Binder mutations against a VapC family toxin, trial by trial

The target is a type II toxin-antitoxin system VapC family toxin from Cyanophyceae.
Target sequence: MYILDTDHLSLIQRNGQEGRRIISRLEILEKEEVAVTIITYEEQIRGRLSVISRAKSLDEQLLAYQWLQQLLDNYRSIAIIPFNRTAGLEYRKVSLKI
Starting binder design: MSRSRRESRREIRSIRRSIRELERSYRSNGGGSGDSGKSEALRDAQELADELQDIAKRNPDVSILVLFALSMIQGFLEEVLDQ

Predicted starting complex, target first:
């Protein structure tokens, strides 16, 4: 199982050499061999909400909400790794600065 | 399904190239020249996103590739809307 996390998403969004390597690997994997973490999904939701918050005209709002709907539609066929205790403990380490 | 998946992969790669060309064109023009340039960039980005979404509807097996191509467009949209 190949698990995509927020680091993979960031590398792909930068569209650099490492992101292209990730894409090339995804091209050879079967649909059932890939999953996305729920935290990665949350980050993508935040990106869509950011577009909505920046939209100023009606046309921009229509586009922004269409982008939110498209994310929902795409995830109908994508497996999500749930937020479990282990993931929660790792998340708290990153989020809670000492 | 291998042939259909291979065809969809080729379409997605072509669209990724178009996204990069759109980004370069927008940046070469100094981030667009006012509201007209911004509107054109948003329209072009939406057209590419619609093409990607159509591919995912026809072939759910490539939905993950479509998702990440859309992530490239998402980054561009944020850049354009910040103008």
């Amino acid at each position: 199982m190949y698990i995509l996390d927020t680091d993979h998403l960031s590398l792909i969004q930068r569209n650099g050499q490492e992101g292209r390597r990730i894409i090339s690997r995804l091209e050879i994997l079967e649909k059932e061999e890939v999953a996305v973490t729920i935290i990665t999904y949350e980050e993508q939701i935040r990106g869509r909400l950011s577009v909505i918050s920046r939209a100023k005209s009606l046309d921009e709002q229509l586009l922004a909400y269409q982008w939110l709907q498209q994310l929902l539609d795409n995830y109908r066929s994508i497996a999500i790794i749930p937020f479990n205790r282990t993931a929660g403990l790792e998340y708290r380490k990153v989020s809670l600065k000492i | 399904m291998s042939r259909s998946r291979r065809e969809s992969r080729r379409e997605i790669r072509s669209i990724r190239r178009s996204i990069r060309e759109l980004e370069r064109s927008y940046r070469s023009n100094g981030g667009g020249s006012g509201d007209s340039g911004k509107s054109e960039a948003l329209r072009d980005a939406q057209e590419l996103a619609d093409e990607l979404q159509d591919i995912a509807k026809r072939n759910p097996d490539v939905s993950i590739l479509v998702l990440f191509a859309l992530s490239m467009i998402q980054g561009f949209l944020e850049e354009v809307l910040d103008q």
Structures and binding outcomes alike come from computation here; nothing was measured.

Does R5V + Q53K, one mutation in the binder's helix 1 and one in helix 2, weaken binding relative to the starting design, which is the running best here? No, binding is predicted to be unaffected. The binder's R5 hydrogen-bonds to the backbone of the target's E27 and L29 and forms a salt bridge with its E30; V5 keeps no steady contact. Q53 packs against the target's Q70 and hydrogen-bonds to its N74, while K53 only grazes Q70. Perhaps these polar contacts at the edges contribute little, or new contacts from S63 and L67 to N74 make up for them. The running best stays as it was.

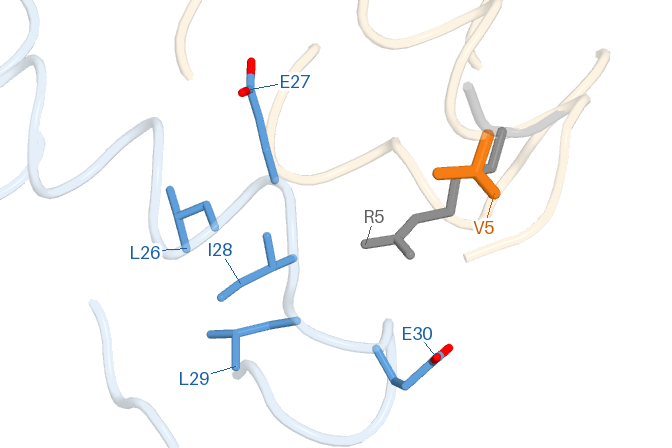
Close-up of R5V near the target's L26, E27, I28, L29 and E30, with the old side chain in gray, the new one in orange and the target's residues in blue. Dashes in these pictures mark polar contacts in a single prediction; the text follows the consensus of the predictions, so the two can differ.

What is the expected outcome of R16V + L65R, in helices 1 and 3, relative to the running best? Likely impaired. R16 packs on the target's I23 and pairs its positive charge with E27; V16 makes no steady contact. L65 packs on the target's L26 and E27, whereas R65 leaves L26 and holds E27 alone, partly by a hydrogen bond to its backbone. A plausible reading is that valine gives up a charge pair, but the two mutations came together and neither can be blamed alone. They are not kept.

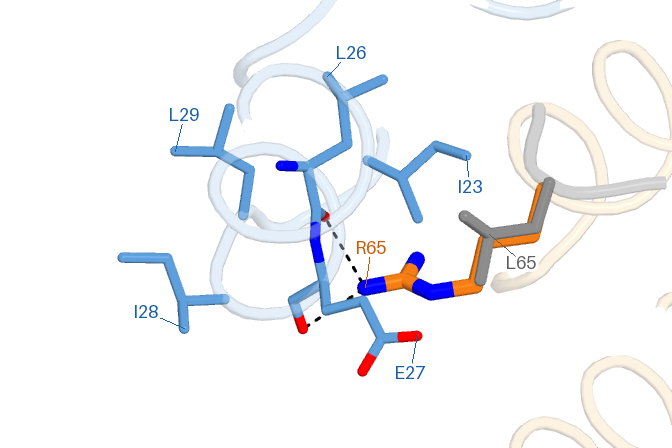
Close-up of L65R beside the target's I23, L26, E27, I28 and L29.

How does predicted affinity change with I64M + S71Q, both in helix 3? It rises. I64 sits against the target's L4, V34 and I78, and M64 keeps all three while adding V36. S71 has one hydrogen bond, to the target's Q44. Q71 keeps that bond, adds another to Q13, and packs on L9 and Q13. The likely reason is reach: both new side chains are longer, one greasy among greasy residues, the other polar among glutamines. How the gain divides between them is unknown. Both mutations are carried forward into the running best.

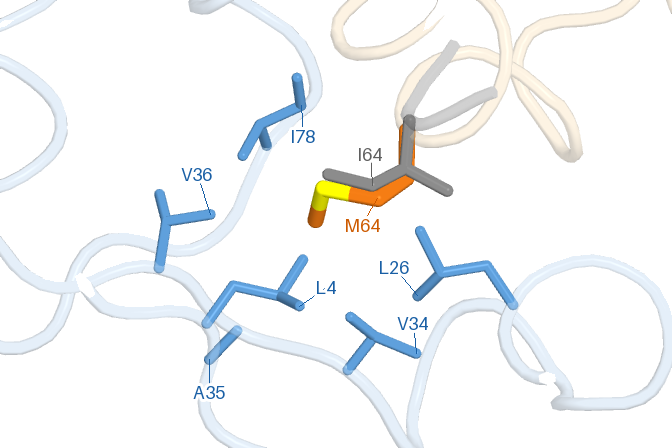
Close-up of I64M among the target's L4, L26, V34, A35, V36 and I78.

Does F68R + I73T, again in helix 3, affect how the binder binds the target? It seems to: binding is predicted to weaken, and by a large margin. F68 lies among the target's L4, L9, I12, L26 and V36, all hydrophobic. R68 touches only I12 and I23. At position 73, isoleucine and threonine both pack on the target's W67. Placing a charge in greasy surroundings is the natural suspect, though threonine is also less hydrophobic than isoleucine, and the pair was not separated. The running best keeps F68 and I73.

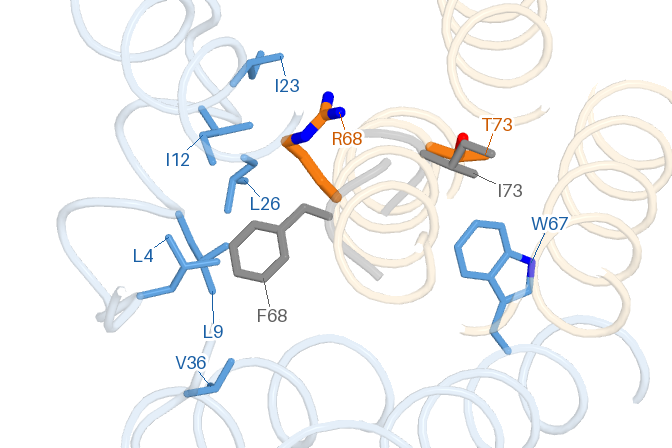
Close-up of F68R and I73T with the target's L4, L9, I12, I23, L26, V36 and W67.

Is binding preserved, improved or reduced by M72Q + D82E, toward the end of helix 3? Preserved, by prediction. M72 only brushes the target's I12 and N15, and Q72 only brushes N15. D82 packs on the target's R54 and forms a salt bridge with it; E82 keeps the salt bridge. Swapping one acid for another leaves the charge pairing intact, which probably explains the tolerance at 82. Neither mutation is adopted.

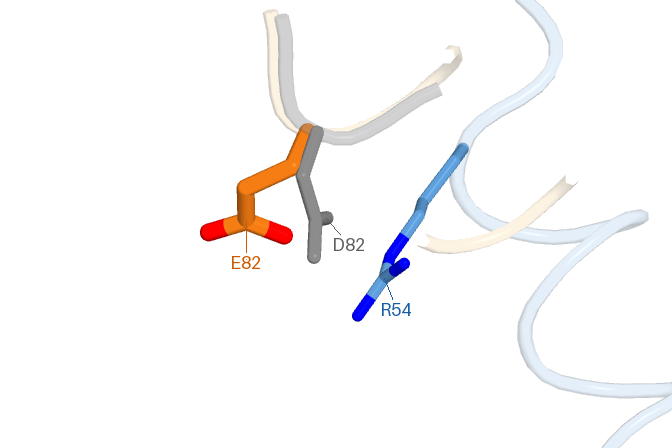
Close-up of D82E facing the target's R54.

Is the Q46I + L77I variant, changed in helices 2 and 3, a poorer binder than the running best? Yes, a much poorer one, according to the model. Q46 packs on the target's L63 and hydrogen-bonds to its Q66; I46 holds neither. L77 and I77 both pack on the target's L63 and W67, so that contact list does not change. The whole binder also shifts in its predicted position, and R9, R13 and R16 in helix 1 lose contacts with E27 or I23. Losing a polar partner for Q66 may matter, but with the pose moving, the cause cannot be pinned on one residue. The running best is unchanged.

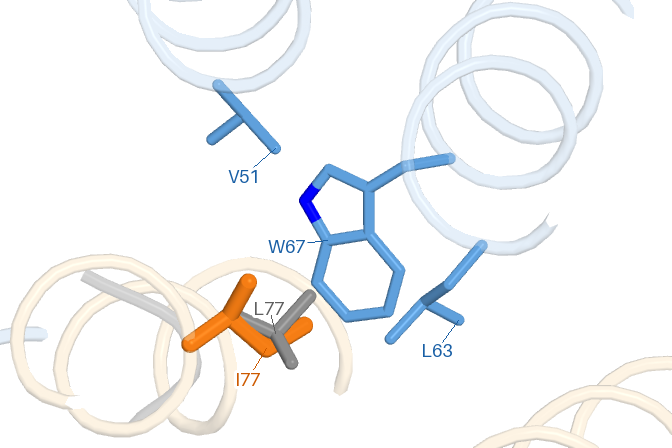
Close-up of L77I next to the target's V51, L63 and W67.

Does L70Q + M72E, two nearby mutations in helix 3, weaken binding? No, it is predicted to strengthen it. L70 makes only light contact with the target's R48, W67 and N74. Q70 packs firmly on W67 and hydrogen-bonds to N74. M72, which only brushes I12 and N15, becomes E72, which packs on N15 and I23. A polar side chain near N74 can do something leucine cannot, and that is a reasonable inference for part of the gain, though the trial does not divide the credit. Both mutations join the running best.

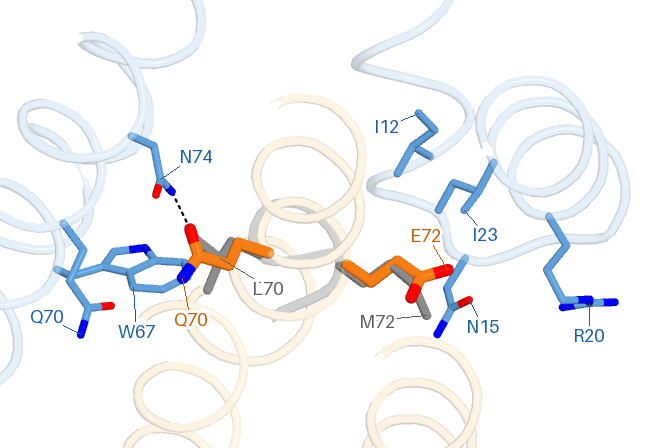
Close-up of L70Q and M72E with the target's I12, N15, R20, I23, W67, Q70 and N74.

What should we expect of Q70Y + E72Q relative to the running best? Likely impaired, and severely. Yet Y70 looks busy: it packs on the target's W67, Q70 and N74 and hydrogen-bonds to that Q70. Q72 falls back to light touches on I12 and N15, where E72 packs on N15 and I23. Elsewhere, hydrogen bonds from the binder's E23 to N15 and from Q53 to N74 disappear. These losses look too modest to explain so large a drop, so the contacts leave it largely unexplained. Q70 and E72 remain.

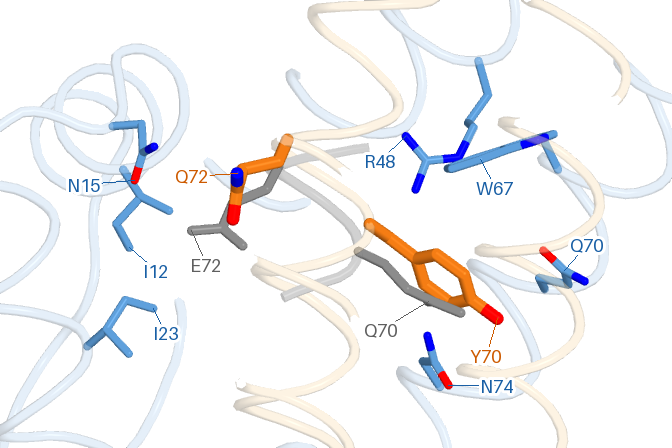
Close-up of Q70Y and E72Q around the target's I12, N15, I23, R48, W67, Q70 and N74.

How does predicted affinity change with R16V + L65K, in helices 1 and 3? It falls sharply. As with the earlier R16V pair, V16 has no steady contact, so R16's packing on I23 and salt bridge with E27 are gone. K65 packs on E27 and hydrogen-bonds to the backbone of L29, but gives up L65's packing on L26. The binder's R20 also ends up near the target's own R20, like charge facing like. Trading a greasy contact for a charged side chain may cost more than it returns, but R16V is present in both of these pairs, so position 65 is never tested alone. The running best stands.

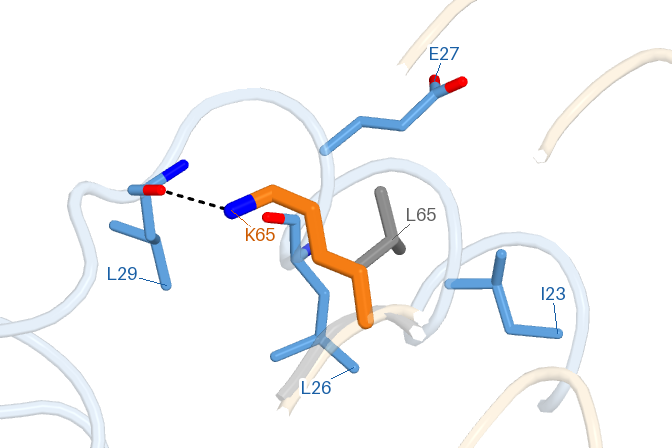
Close-up of L65K near the target's I23, L26, E27 and L29.

Does F68M + Q74Y, both in helix 3, affect how the binder binds the target? It seems to: binding is predicted to weaken. M68 still packs on the target's L4, L9 and I12 but loses L26 and V36. Q74 hydrogen-bonds to G47's backbone and to R48 and W67. Y74 keeps the bond to G47's backbone and packs on G47, R48 and V51, but its bonds to R48 and W67 are gone. Fewer polar links at 74 may be part of the answer; salt bridges from R16 to E27 and K38 to E60 also vanish. Neither mutation is taken up.

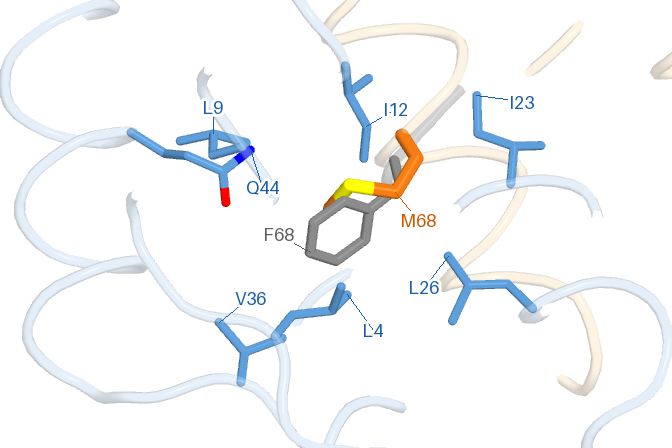
Close-up of F68M among the target's L4, L9, I12, I23, L26, V36 and Q44.

Is binding preserved, improved or reduced by Q70V, a single mutation in helix 3? Reduced, by prediction. Here one position is tested alone. Q70 and V70 both pack on the target's W67, but Q70 also hydrogen-bonds to N74, and valine cannot. That lost bond is the simplest explanation. Q70 stays in the running best.

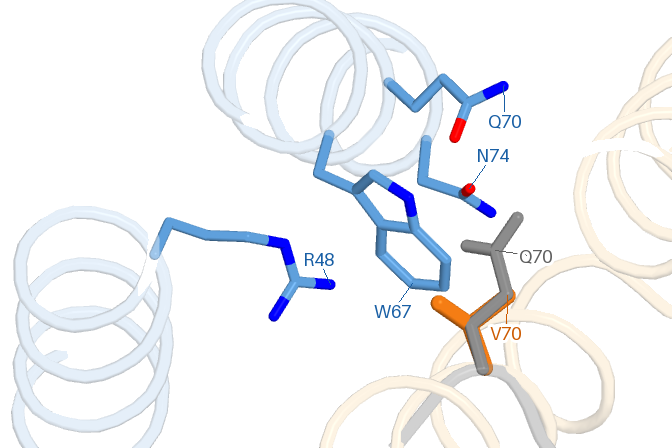
Close-up of Q70V with the target's R48, W67, Q70 and N74.

Is the F68G variant, a single mutation in helix 3, a poorer binder than the running best? No, it is predicted to be a better one. F68 packs on five hydrophobic target residues, L4, L9, I12, L26 and V36, while G68 barely reaches I12. Salt bridge R16 to E27 and two hydrogen bonds elsewhere are lost too. In return, R20 packs on N15, and S63 gains hydrogen bonds to N74, one of them through its backbone. The contacts do not account for the gain. Perhaps bulk at 68 costs more than it earns, but glycine also tends to loosen a helix, so the result deserves caution. F68G is carried forward.

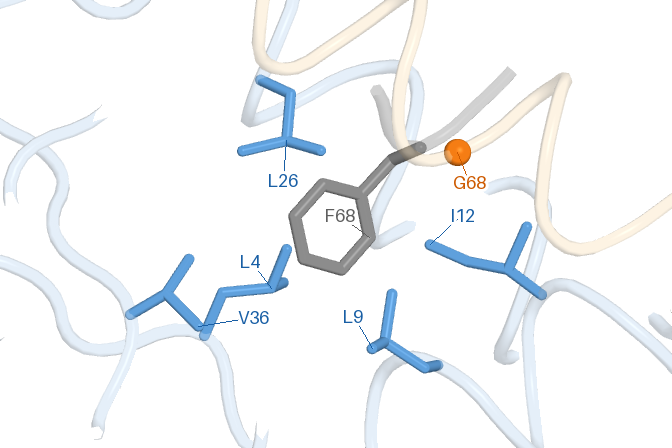
Close-up of F68G with the target's L4, L9, I12, L26 and V36.

Does G75E + E78D, in helix 3, weaken binding? Yes, it is predicted to. G75 hardly meets the target's Q13, while E75 packs on it. E78 hydrogen-bonds to Q13; D78 instead forms a salt bridge with R54 and a backbone hydrogen bond to it. On paper the contacts look no poorer, so they do not explain the loss, and the pair leaves the responsible mutation open. The running best keeps G75 and E78.

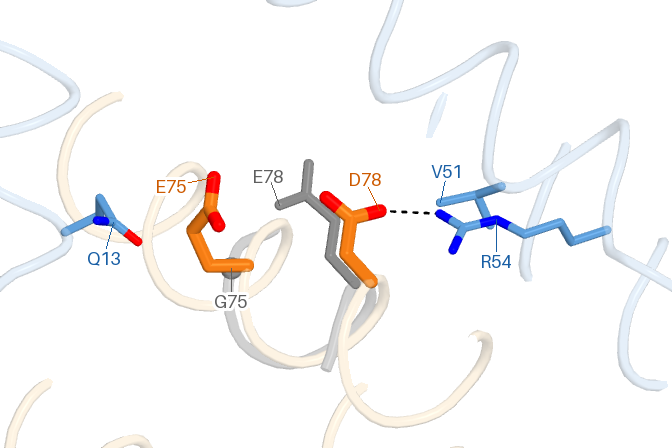
Close-up of E78D and G75E by the target's Q13, V51 and R54.

What is the expected outcome of D50N, a lone mutation in helix 2, relative to the running best? Likely comparable. Both D50 and N50 hydrogen-bond to the target's Q66 and Q70. Those partners are uncharged, so the negative charge is probably not what counts here; a polar side chain of this size is enough. D50 is retained.

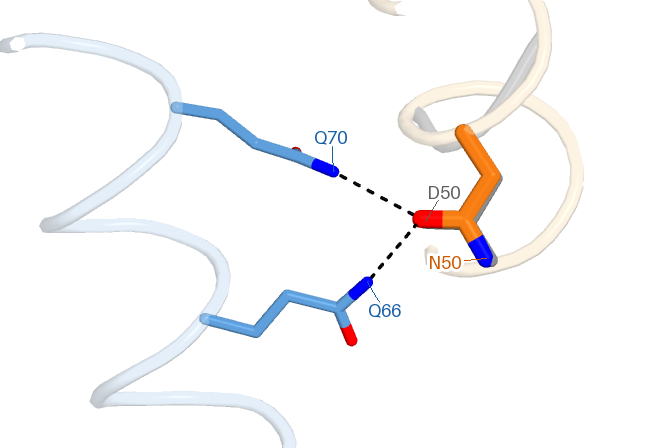
Close-up of D50N facing the target's Q66 and Q70.

How does predicted affinity change with I73M + E78D, both in helix 3? It holds steady. I73 and M73 both pack on the target's W67, one hydrophobic side chain standing in for another. D78 again swaps the hydrogen bond to Q13 for a salt bridge and backbone hydrogen bond to R54. Since E78D is tolerated in this pairing, suspicion in its earlier pairing leans toward G75E, though that is not proof. The running best does not change.

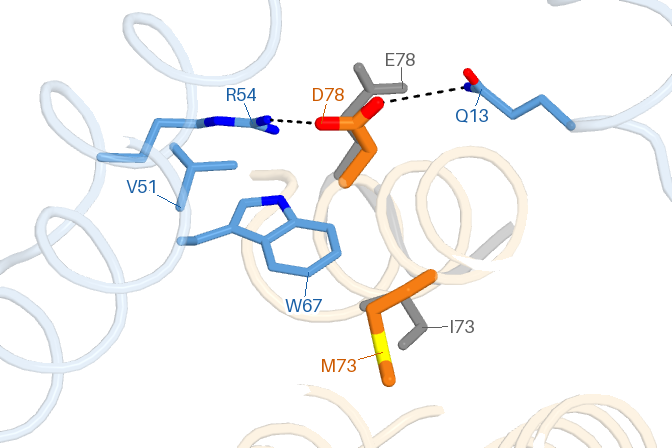
Close-up of E78D and I73M with the target's Q13, V51, R54 and W67.

Does D50L + L67R, in helices 2 and 3, affect how the binder binds the target? It seems to: binding is predicted to weaken. L50 merely grazes the target's Q70, and D50's hydrogen bonds to Q66 and Q70 are lost. L67 packs on the target's Q44, Y75 and I78. R67 keeps those, adds L71 and a hydrogen bond to Q44, but brings its positive charge close to R48. Lost polar bonds at 50 and like charges at 67 are both plausible costs, and the trial cannot weigh them. Both mutations are dropped.

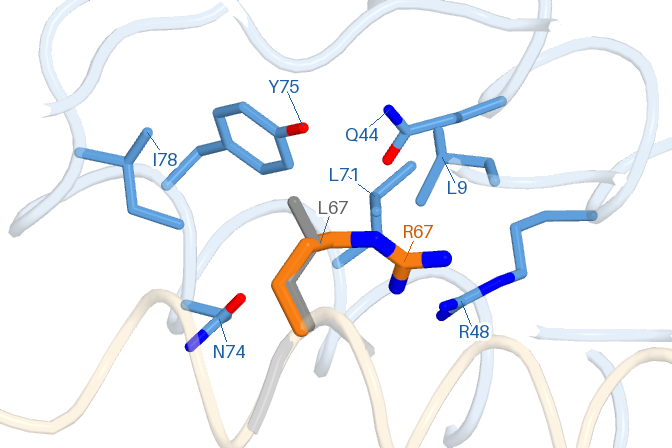
Close-up of L67R near the target's L9, Q44, R48, L71, N74, Y75 and I78.

Is binding preserved, improved or reduced by Q53T + I73L, in helices 2 and 3? Preserved, by prediction. Q53 packs on the target's Q70; T53 does the same and adds a hydrogen bond to it. I73 and L73 both pack on W67. Each replacement keeps the broad character of the original side chain, polar at 53 and greasy at 73, which probably explains the even result. The running best keeps Q53 and I73.

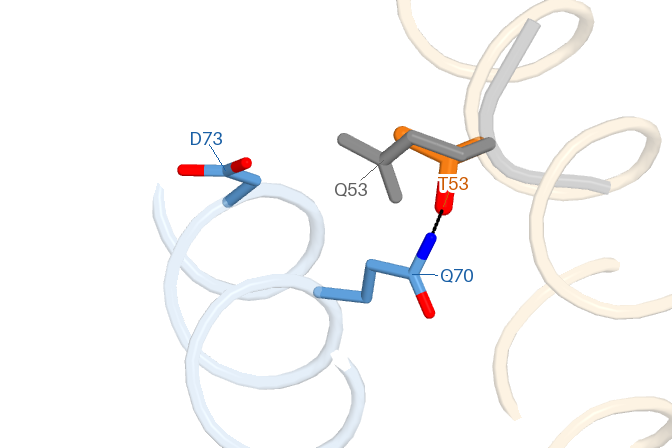
Close-up of Q53T by the target's Q70 and D73.

Is the D61Y variant, a single mutation in a loop of the binder, a poorer binder than the running best? Yes, a poorer one, by prediction. D61 barely meets the target's K31, while Y61 packs on it. In helix 1, R9 gains a hydrogen bond to E27's backbone as R5 loses one to L29's. More contact, then, but a weaker prediction. One inference is that a negative charge near a lysine is worth having even without close contact. D61 stays.

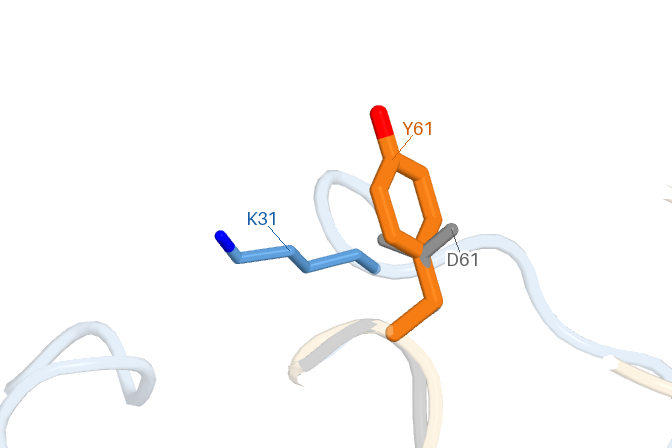
Close-up of D61Y beside the target's K31.

Does Q46E + E72K, in helices 2 and 3, weaken binding? No, binding is predicted to be unaffected. E46 still packs on the target's L63 but loses Q46's hydrogen bond to Q66. K72 keeps E72's packing on I12 and adds a hydrogen bond to N15. R16 also regains its salt bridge with E27, while E78 loses its bond to Q13. Gains and losses may simply balance. The running best is left as it was.

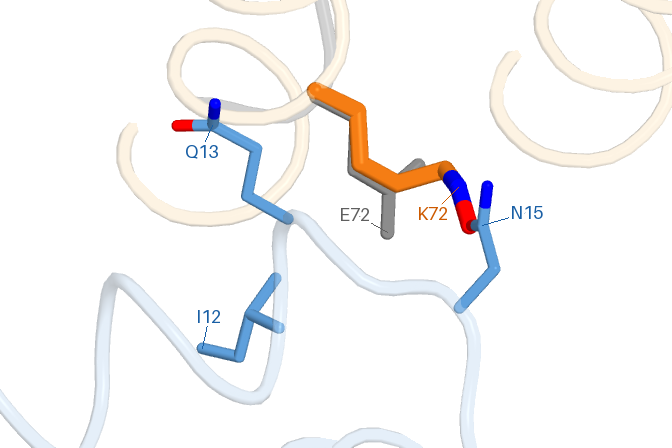
Close-up of E72K near the target's I12, Q13 and N15.

The overall best is therefore the starting design with five mutations, all in helix 3: I64M, S71Q, L70Q, M72E and F68G. It is predicted to bind far better than the start.
Final design: MSRSRRESRREIRSIRRSIRELERSYRSNGGGSGDSGKSEALRDAQELADELQDIAKRNPDVSMLVLGAQQEIQGFLEEVLDQ

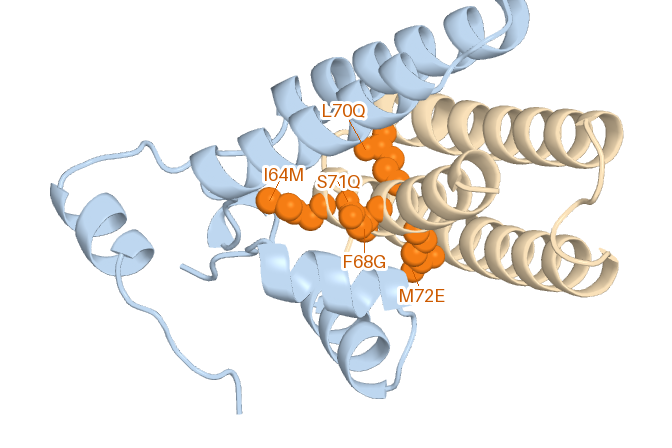
The whole final complex, with the target in pale blue, the binder in pale orange and the side chains that differ from the start shown as orange spheres.

What, then, does this target want from a binder? The predictions favor a third helix that carries most of the interface. Position 64 faces L4, V34, V36 and I78 and suits a long hydrophobic side chain such as methionine. Position 71, near Q13 and Q44, suits glutamine. Those two changes arrived together, so their shares remain unknown.

Position 70, over W67, favors glutamine. Valine does worse there on its own, and tyrosine appears in a much worse pair. Its hydrogen bond to N74 is a tempting reason, but that bond is absent from the final model, so hold the explanation loosely. Position 73, also on W67, accepts isoleucine, leucine or methionine; threonine appears only in a failing pair. Position 72 is more forgiving: glutamate and lysine both appear in designs predicted to hold steady.

Position 68 is the surprise. Glycine is favored over phenylalanine, and arginine and methionine both appear in weaker pairs, so bulk there is best avoided, even though the contacts do not say why.

In helix 2, position 50 wants a polar side chain for Q66 and Q70, with aspartate and asparagine equivalent; leucine appears only in a weaker pair. Position 53 is tolerant. In helix 1, arginines face the acidic E27 and E30. R5 seems dispensable, while R16 is safer kept, since both pairs that remove it are predicted to weaken binding. Keep the aspartate at 61 near K31, and the acid at 82 that pairs with R54.

As for what to avoid, the predictions warn against charge at positions 65 and 67, where leucine packs well, though both warnings come from paired mutations. They also teach a broader habit: a longer list of contacts does not guarantee a better predicted binder.